# Antibody variants against an Enterococcus effector binding domain protein

The target is the integron-associated effector binding protein domain-containing protein from Enterococcus.

Target sequence: MSFNIEHLDNEVITGKQYKFAIPKTPEDFAEVNNQKLEILPTEKKSIRAIIINDPDESNGTYKYFVEDSEGNRTFTLQTGDYAVFTGPWETLADIDNFIGASYGELYQSPEYEIGGTNNIQLLDFENKKIILKLPAVSK

Starting antibody Fv, with heavy and light chains each numbered sequentially: VH: EVQLVQSGAEVKKPGESLKISCKGSGYTFTEYEIGWVRQMPGKGLEWMGIILPDVGFTRYSPSFQGQVTISADKSITTAYLQWSSLKASDTAMYYCARYDEDRGLDYWGQGTLVTVSS VL: DIVMTQTPLSSPVTLGQPASISCRSSQSLQENDGKNLLSWLQQRPGQPPRLLIYDASTRFSGVPDRFSGSGAGTDFTLKISRVEAEDVGVYYCMQYLKMPFTFGGGTKVEIK

Backbone model:
Amino acid sequence: MSFNIEHLDNEVITGKQYKFAIPKTPEDFAEVNNQKLEILPTEKKSIRAIIINDPDESNGTYKYFVEDSEGNRTFTLQTGDYAVFTGPWETLADIDNFIGASYGELYQSPEYEIGGTNNIQLLDFENKKIILKLPAVSK
Amino acid sequence: EVQLVQSGAEVKKPGESLKISCKGSGYTFTEYEIGWVRQMPGKGLEWMGIILPDVGFTRYSPSFQGQVTISADKSITTAYLQWSSLKASDTAMYYCARYDEDRGLDYWGQGTLVTVSS
Amino acid sequence: DIVMTQTPLSSPVTLGQPASISCRSSQSLQENDGKNLLSWLQQRPGQPPRLLIYDASTRFSGVPDRFSGSGAGTDFTLKISRVEAEDVGVYYCMQYLKMPFTFGGGTKVEIK
Repeated sequence: MSFNIEHLDNEVITGKQYKFAIPKTPEDFAEVNNQKLEILPTEKKSIRAIIINDPDESNGTYKYFVEDSEGNRTFTLQTGDYAVFTGPWETLADIDNFIGASYGELYQSPEYEIGGTNNIQLLDFENKKIILKLPAVSK
Repeated sequence: EVQLVQSGAEVKKPGESLKISCKGSGYTFTEYEIGWVRQMPGKGLEWMGIILPDVGFTRYSPSFQGQVTISADKSITTAYLQWSSLKASDTAMYYCARYDEDRGLDYWGQGTLVTVSS
Repeated sequence: DIVMTQTPLSSPVTLGQPASISCRSSQSLQENDGKNLLSWLQQRPGQPPRLLIYDASTRFSGVPDRFSGSGAGTDFTLKISRVEAEDVGVYYCMQYLKMPFTFGGGTKVEIK
């Protein structure tokens, strides 16, 4: 699978933020996905979500920021280059597998390395597509 | 210590403009949003809107959208609430308050009384 | 918008006796991590509001332990275990789960 590089400008977005356990087993992934199904606004055609990881965080959780005009939180998308991956999905488990494969592809790149721990997900519920944007820096 | 110090009381006529201020100290000003709250005489509290001073990103209550302008100057750690044309119904006490994601509106200014009369 | 309903509107209390204030929201204020984004504010006569309780039950710094908050979801209570003269004022609940942030109508606590 190949990817394109896209430059993103700084952007402040408003949304709702959720905290999930970092999954380690297939059962953990399924449990988190059941929780995500309860909060995702699947009646919309598409959404933007951000996975927020803090590598110094010791509590075994990550944050899931879902863009929403009524949200009580803000997140600042950092300026920089992003590796962009596009793929289909039917289930949230398919999305999990796609994310893992995409990080693997970026890790193997001779031109780029992973530039951060957060990722941007554009989820299209109508067409069942994801656009995943991973921070990338030139080697 | 966190402090929010507001500008002094104002007496104005309908149609005049006004800009009141809220100066923050004792914390990193750009790390917290500043909200504005109206209290009409003898009434409860109403949230007007909020600003992230670092980039000037604002959000307004629908009741106040288009009625006021919220702004900030981070170089002097100050937020502002502004009217282009005051009405008698703008007579109220106006508070600024610091927004914290975990605590809500945790520190409050002393208030600015705005009186608009013909 | 989330509607916040406070009861009672007025709470005259004998000095040294307890007071209890109820707040109900039109939607659950609970997040998936168990936090309830509900705060209690005190406004003494002639003073600005001050934060007493956040996360439904956590006392803010400097707030006496006679103030306690409880509840989850849509139903919340502020209690003052032994009302003192300095506790006279108006108490507000506020939700900060969704913008626009909204307040209850207030409860006046006074000594009878």

Every structure and effect described here comes from a computed prediction, not a measurement.

## 1. Light Asn32Tyr

How should light Asn32Tyr rank against the starting sequence in predicted binding? Below it. Asn32 rests against target Tyr18 and hydrogen-bonds to the backbone of target Lys19. The tyrosine cannot be placed reliably, so a poor fit for its ring is only a possible explanation. The start remains the parent sequence.

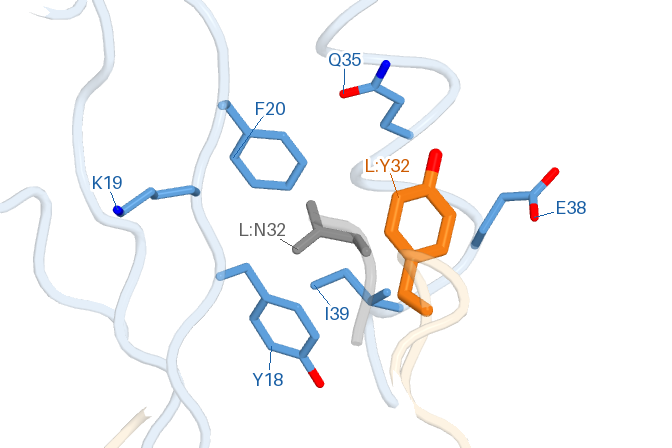
Light Asn32Tyr near target Tyr18, Lys19, Phe20 and Ile39, with the old side chain gray, the new one orange and target residues blue. Dashes in these pictures mark polar contacts in a single prediction; the text goes by what most predictions agree on, which may be fewer bonds.

## 2. Light Leu97His

Would light Leu97His bind less well than the parent sequence? No, it is predicted to bind better. Leucine only grazes target Asn72, whereas histidine hydrogen-bonds to target Lys16 through both backbone and side chain. Light Lys98 also loses its close approach to that positively charged residue. Both changes plausibly help, and His97 is kept.

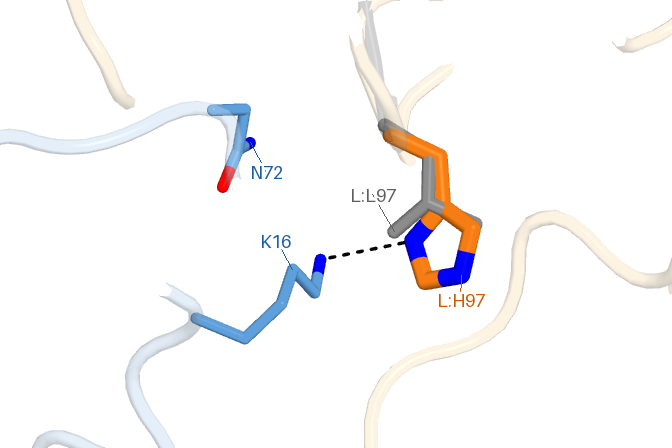
Light Leu97His with target Lys16 and Asn72.

## 3. Light Lys98Arg

Following light Lys98Arg, how does the binder compare with the parent sequence? Its modelled binding is better. Lysine makes only marginal contact with target Glu70 and Asn72. Arginine forms salt bridges with target Asp68 and Glu70, probably because its broad guanidinium group can span both carboxylates. Arg98 is carried forward.

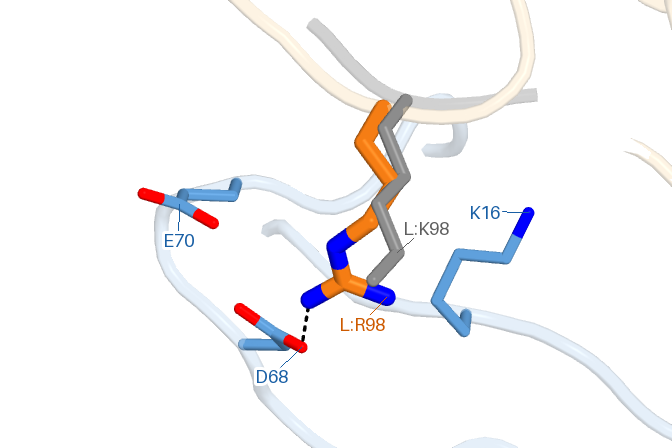
Light Lys98Arg with target Lys16, Asp68 and Glu70.

## 4. Heavy Glu33Ala

Is heavy Glu33Ala likely to reinforce the interaction? Yes, the prediction improves, and Ala33 is kept. Glutamate only brushes target Thr74, and alanine has no lasting contact. Nearby, heavy Leu52 replaces heavy Phe57 against Thr74, heavy Glu101 bonds to that threonine's backbone, and light Met99 meets target Asn72. Trimming a little-used charged side chain may let its neighbours settle.

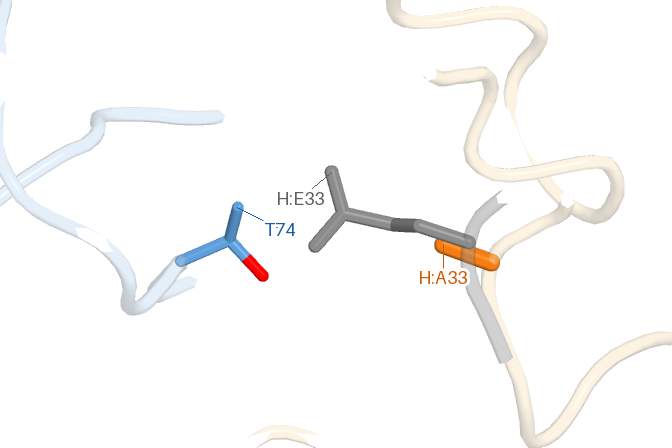
Heavy Glu33Ala beside target Thr74.

## 5. Light Arg98Lys

Where should light Arg98Lys rank in predicted binding? Far below the parent sequence, so arginine stays. Lysine lies against target Glu70, but the salt bridges to target Asp68 and Glu70 are gone. Since both side chains are positive, reach and shape appear to matter beyond charge.

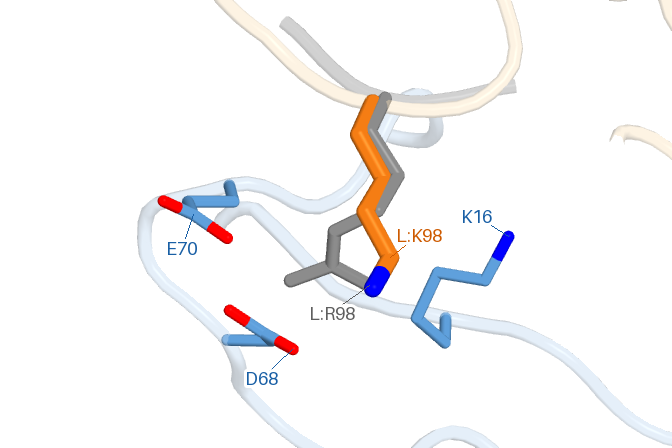
Light Arg98Lys with target Lys16, Asp68 and Glu70.

## 6. Light Phe101Leu

Would light Phe101Leu bind less well than the parent sequence? No, it is expected to bind about as well. Leucine gives up the ring's packing against target Asn72, while other contacts shift both ways: heavy Val55 gains packing with target Val12, for example, and heavy Arg59 loses its hydrogen bond to target Thr14. These shifts may offset one another. Phe101 stays.

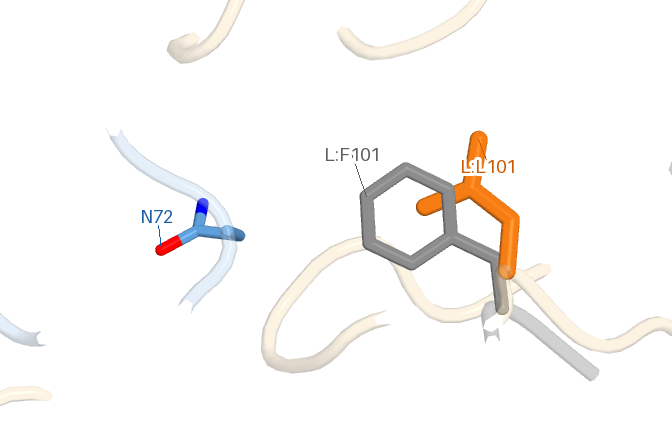
Light Phe101Leu beside target Asn72.

## 7. Light Asn32Ser

After light Asn32Ser, how does binding compare? It is predicted to be worse, and the mutation is dropped. Serine still touches target Tyr18 but lacks asparagine's hydrogen bond to the target Lys19 backbone, perhaps because it is too short. Elsewhere, light Met99 leaves target Asn72 and heavy Glu101 gains a hydrogen bond to target Thr74.

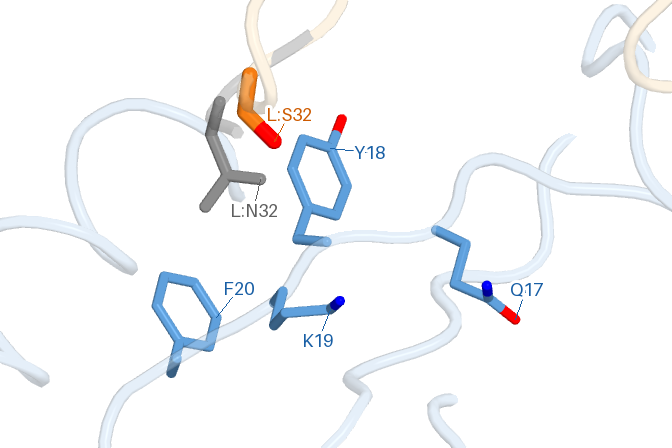
Light Asn32Ser with target Gln17, Tyr18, Lys19 and Phe20.

## 8. Light Lys35Thr

Is light Lys35Thr likely to strengthen the interaction? No, the prediction is about unchanged. Lysine sits near the like charge of target Arg73, while threonine makes no stable target contact. That repulsion apparently costs little, and the parent sequence stands.

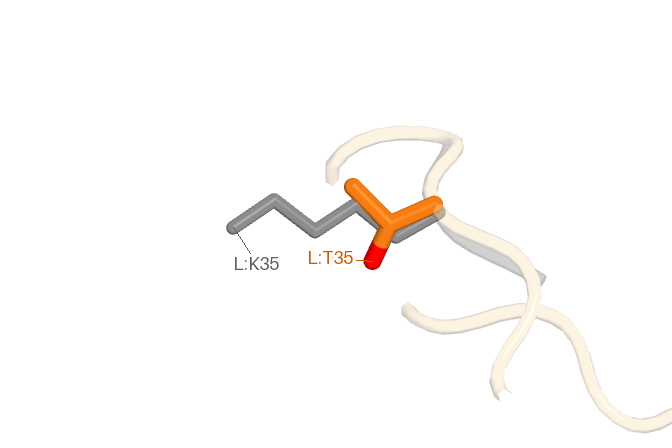
Light Lys35Thr, with no target residue near enough to draw.

## 9. Light Met99Asn

How should light Met99Asn rank against the parent sequence? Far below it in computed binding, so methionine stays. Both residues pack against target Glu70 and share a backbone hydrogen bond with it. Asparagine adds a bond to the target Gly71 backbone but loses packing with target Asn72. These contacts hardly explain so large a drop; partly burying a polar amide may be costly.

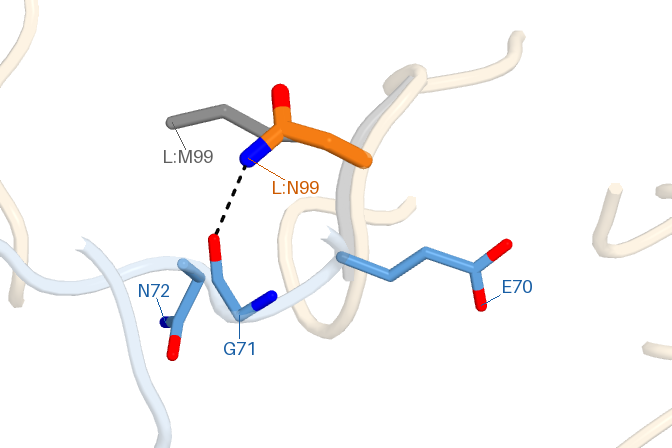
Light Met99Asn with target Glu70, Gly71 and Asn72.

## 10. Heavy Val55Tyr with light Asn32Leu/Lys35Thr

Would heavy Val55Tyr with light Asn32Leu/Lys35Thr bind less well than the parent sequence? No, it is predicted to bind better, and all three mutations are kept.

Heavy Val55 scarcely reaches target Val12, whereas tyrosine covers target Val12 and Thr76. Light Leu32 gives up the bond to the target Lys19 backbone and extends its packing from target Tyr18 to Phe20 and Ile39, a hydrophobic patch suited to leucine. Light Thr35 removes the like charge near target Arg73. Some contacts disappear, including the salt bridge from light Glu31 to Arg73. Since Lys35Thr alone changes little, the added packing is the likelier cause, but no single mutation can be credited.

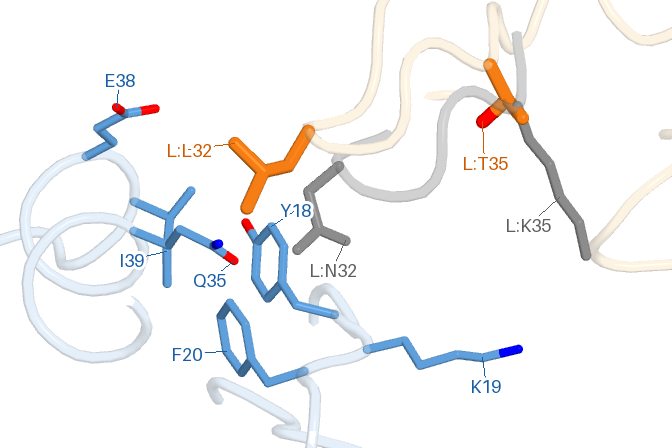
Light Asn32Leu/Lys35Thr with target Tyr18, Lys19, Phe20 and Ile39.

## 11. Heavy Asp102Trp

Following heavy Asp102Trp, how does the binder fare? Its predicted binding is far worse, so aspartate stays. Asp102 forms a salt bridge with target Arg73, which a bulky, neutral indole cannot reproduce. The tryptophan's placement is uncertain, leaving its own contacts unknown.

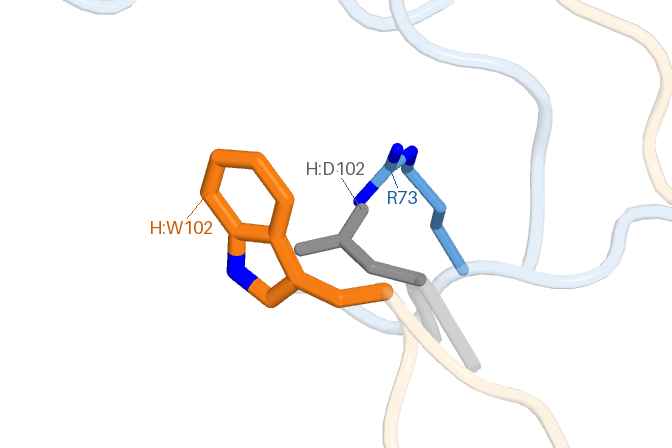
Heavy Asp102Trp near target Arg73, with the variant laid onto the earlier design's pose.

## 12. Heavy Tyr55Leu

Is heavy Tyr55Leu likely to reinforce the interaction? No, modelled binding is about the same. Leucine retains packing with target Val12 and exchanges target Thr76 for Asn10, while heavy Arg59 stops packing against target Thr14. An aromatic ring seems unnecessary for covering Val12, though Tyr55 remains in the parent sequence.

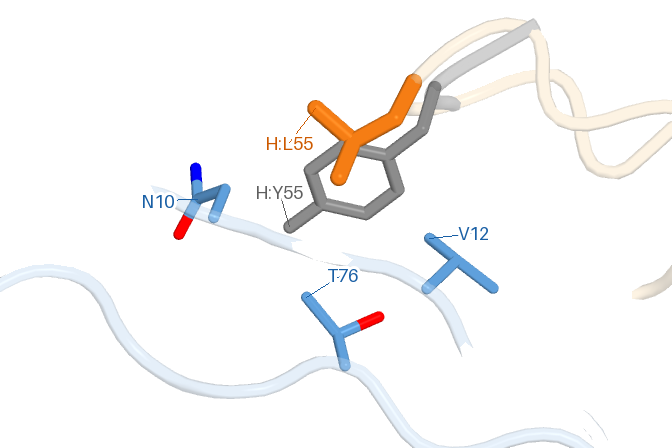
Heavy Tyr55Leu with target Asn10, Val12 and Thr76.

## 13. Light His97Leu

Where does light His97Leu rank in predicted binding? Far below the parent sequence, so histidine stays. Leucine loses the hydrogen bonds to target Lys16 and merely skims target Glu70, Gly71 and Asn72. Light Arg98 now lies near the like charge of Lys16, and light Leu32 leaves target Phe20. Histidine probably both engages Lys16 and keeps it from a positive neighbour.

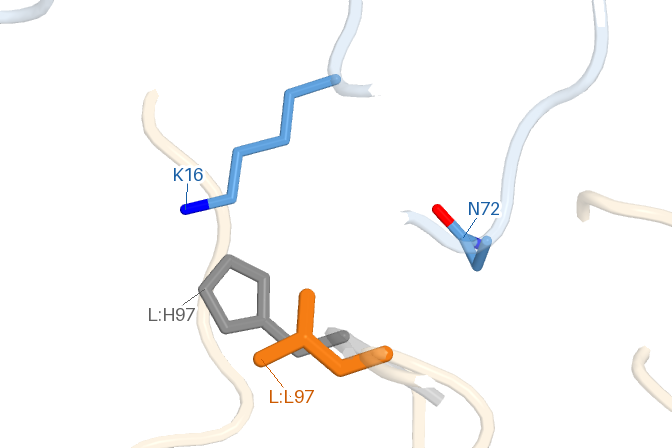
Light His97Leu with target Lys16 and Asn72.

## 14. Light Met99Val

Would light Met99Val bind less well than the parent sequence? No, about as well in the prediction. Valine preserves both the backbone hydrogen bond and the packing with target Glu70. Set beside the asparagine variant, this suggests that nonpolar character matters more here than length. Met99 is retained.

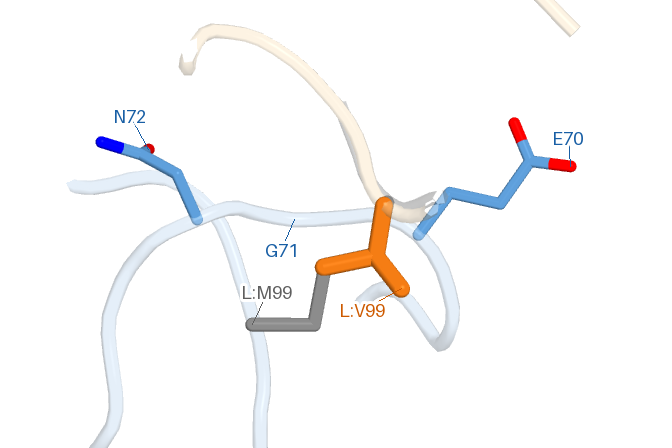
Light Met99Val with target Glu70, Gly71 and Asn72.

## 15. Heavy Glu101Arg with light Leu32Gly/Arg98Met

After heavy Glu101Arg with light Leu32Gly/Arg98Met, how does binding compare? It is predicted to be far worse, and none of the mutations is kept.

Heavy Glu101 forms a salt bridge with target Arg73 and bonds to the target Thr74 backbone. The variant adopts a different pose, in which Arg101 instead hydrogen-bonds to target Thr25 and pairs with target Asp28. Light Gly32 loses the hydrophobic patch, and light Met98 loses the salt bridges to target Asp68 and Glu70. Each loss could contribute, but their shares cannot be separated.

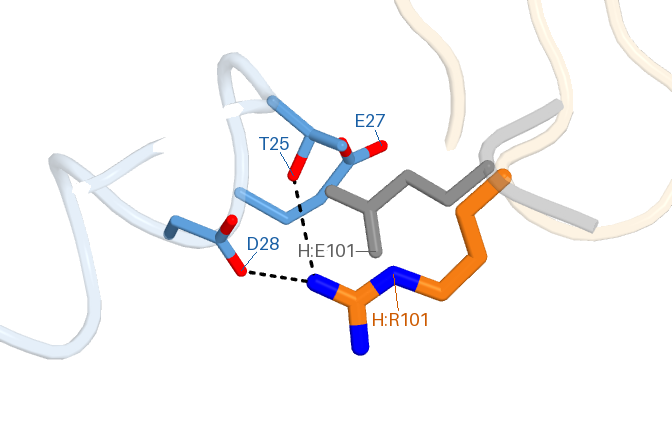
Heavy Glu101Arg with target Thr25, Glu27 and Asp28, the old binder laid onto the new pose.

## 16. Heavy Asp102Gly

Is heavy Asp102Gly likely to strengthen the interaction? No, it is predicted to weaken it, and aspartate stays. Glycine loses the salt bridge to target Arg73 and offers no steady contact in return. With tryptophan also ranking lower, the missing charge is the likely common cause, and bulk may explain tryptophan's larger penalty.

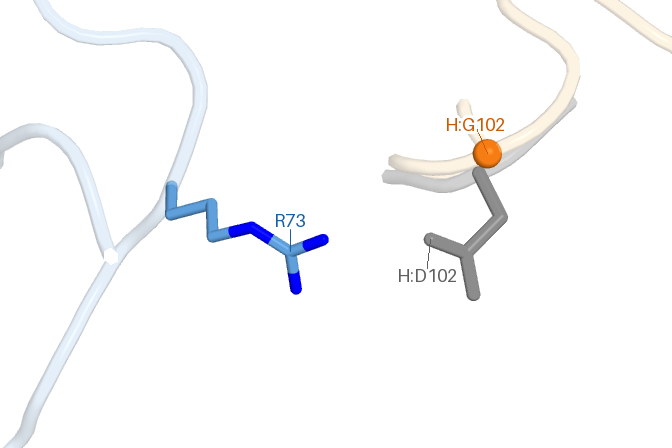
Heavy Asp102Gly beside target Arg73.

## 17. Light Arg98Lys

How should light Arg98Lys rank against the present parent sequence? Below it in predicted binding, though by less than in variant 5. Arginine packs against target Glu70 and forms salt bridges with it and target Asp68, while lysine hardly reaches Glu70. The guanidinium again seems the better match, so Arg98 stays.

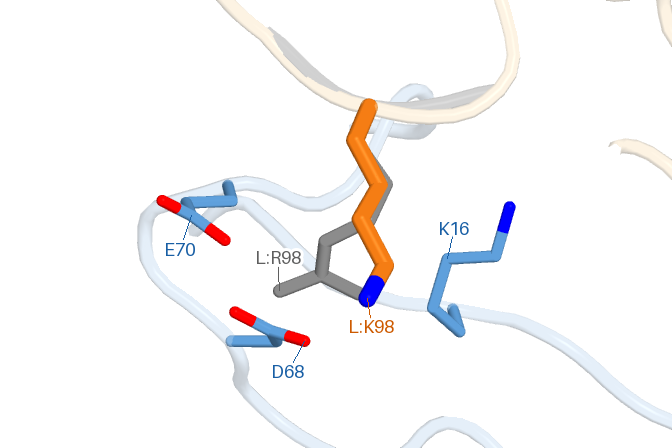
Light Arg98Lys near target Lys16, Asp68 and Glu70.

## What this target wants from a binder

The best design overall is variant 10, carrying heavy Glu33Ala/Val55Tyr and light Asn32Leu/Lys35Thr/Leu97His/Lys98Arg. Its interface is confidently modelled, and its predicted binding is far better than the start's.

Final sequence: VH: EVQLVQSGAEVKKPGESLKISCKGSGYTFTEYAIGWVRQMPGKGLEWMGIILPDYGFTRYSPSFQGQVTISADKSITTAYLQWSSLKASDTAMYYCARYDEDRGLDYWGQGTLVTVSS VL: DIVMTQTPLSSPVTLGQPASISCRSSQSLQELDGTNLLSWLQQRPGQPPRLLIYDASTRFSGVPDRFSGSGAGTDFTLKISRVEAEDVGVYYCMQYHRMPFTFGGGTKVEIK

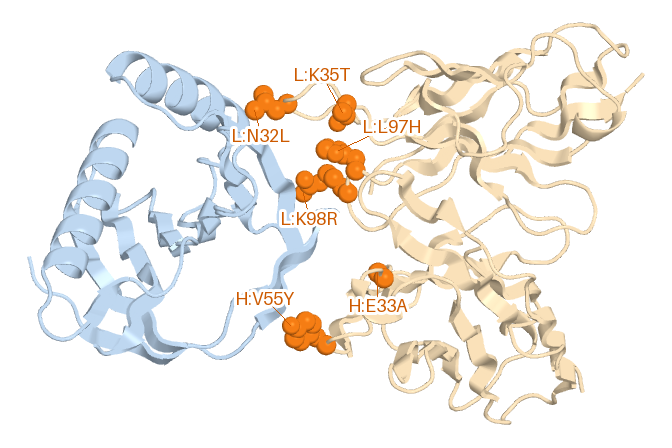
The final complex, with the target pale blue, the binder pale orange and side chains that differ from the start as orange spheres.

In the light chain's third binding loop, the predictions favor His97 to hydrogen-bond with target Lys16, Arg98 to bridge target Asp68 and Glu70, and nonpolar methionine or valine at 99. In the heavy chain, they favor a small residue at 33 and acidic side chains facing target Arg73, with more direct evidence for Asp102 than for Glu101.

They also favor light Leu32 against target Tyr18, Phe20 and Ile39, and tyrosine or leucine at heavy 55 over target Val12, though these two positions show their gain only in combination. Heavy Phe57, Arg59 and Tyr99 and light Glu31 and Tyr96 also contact the target but are never varied. Light 35 and 101 tolerate the substitutions tried.

The predictions disfavor leucine at light 97, lysine at light 98, asparagine at light 99, tyrosine or serine at light 32, and loss of the acid at heavy 102.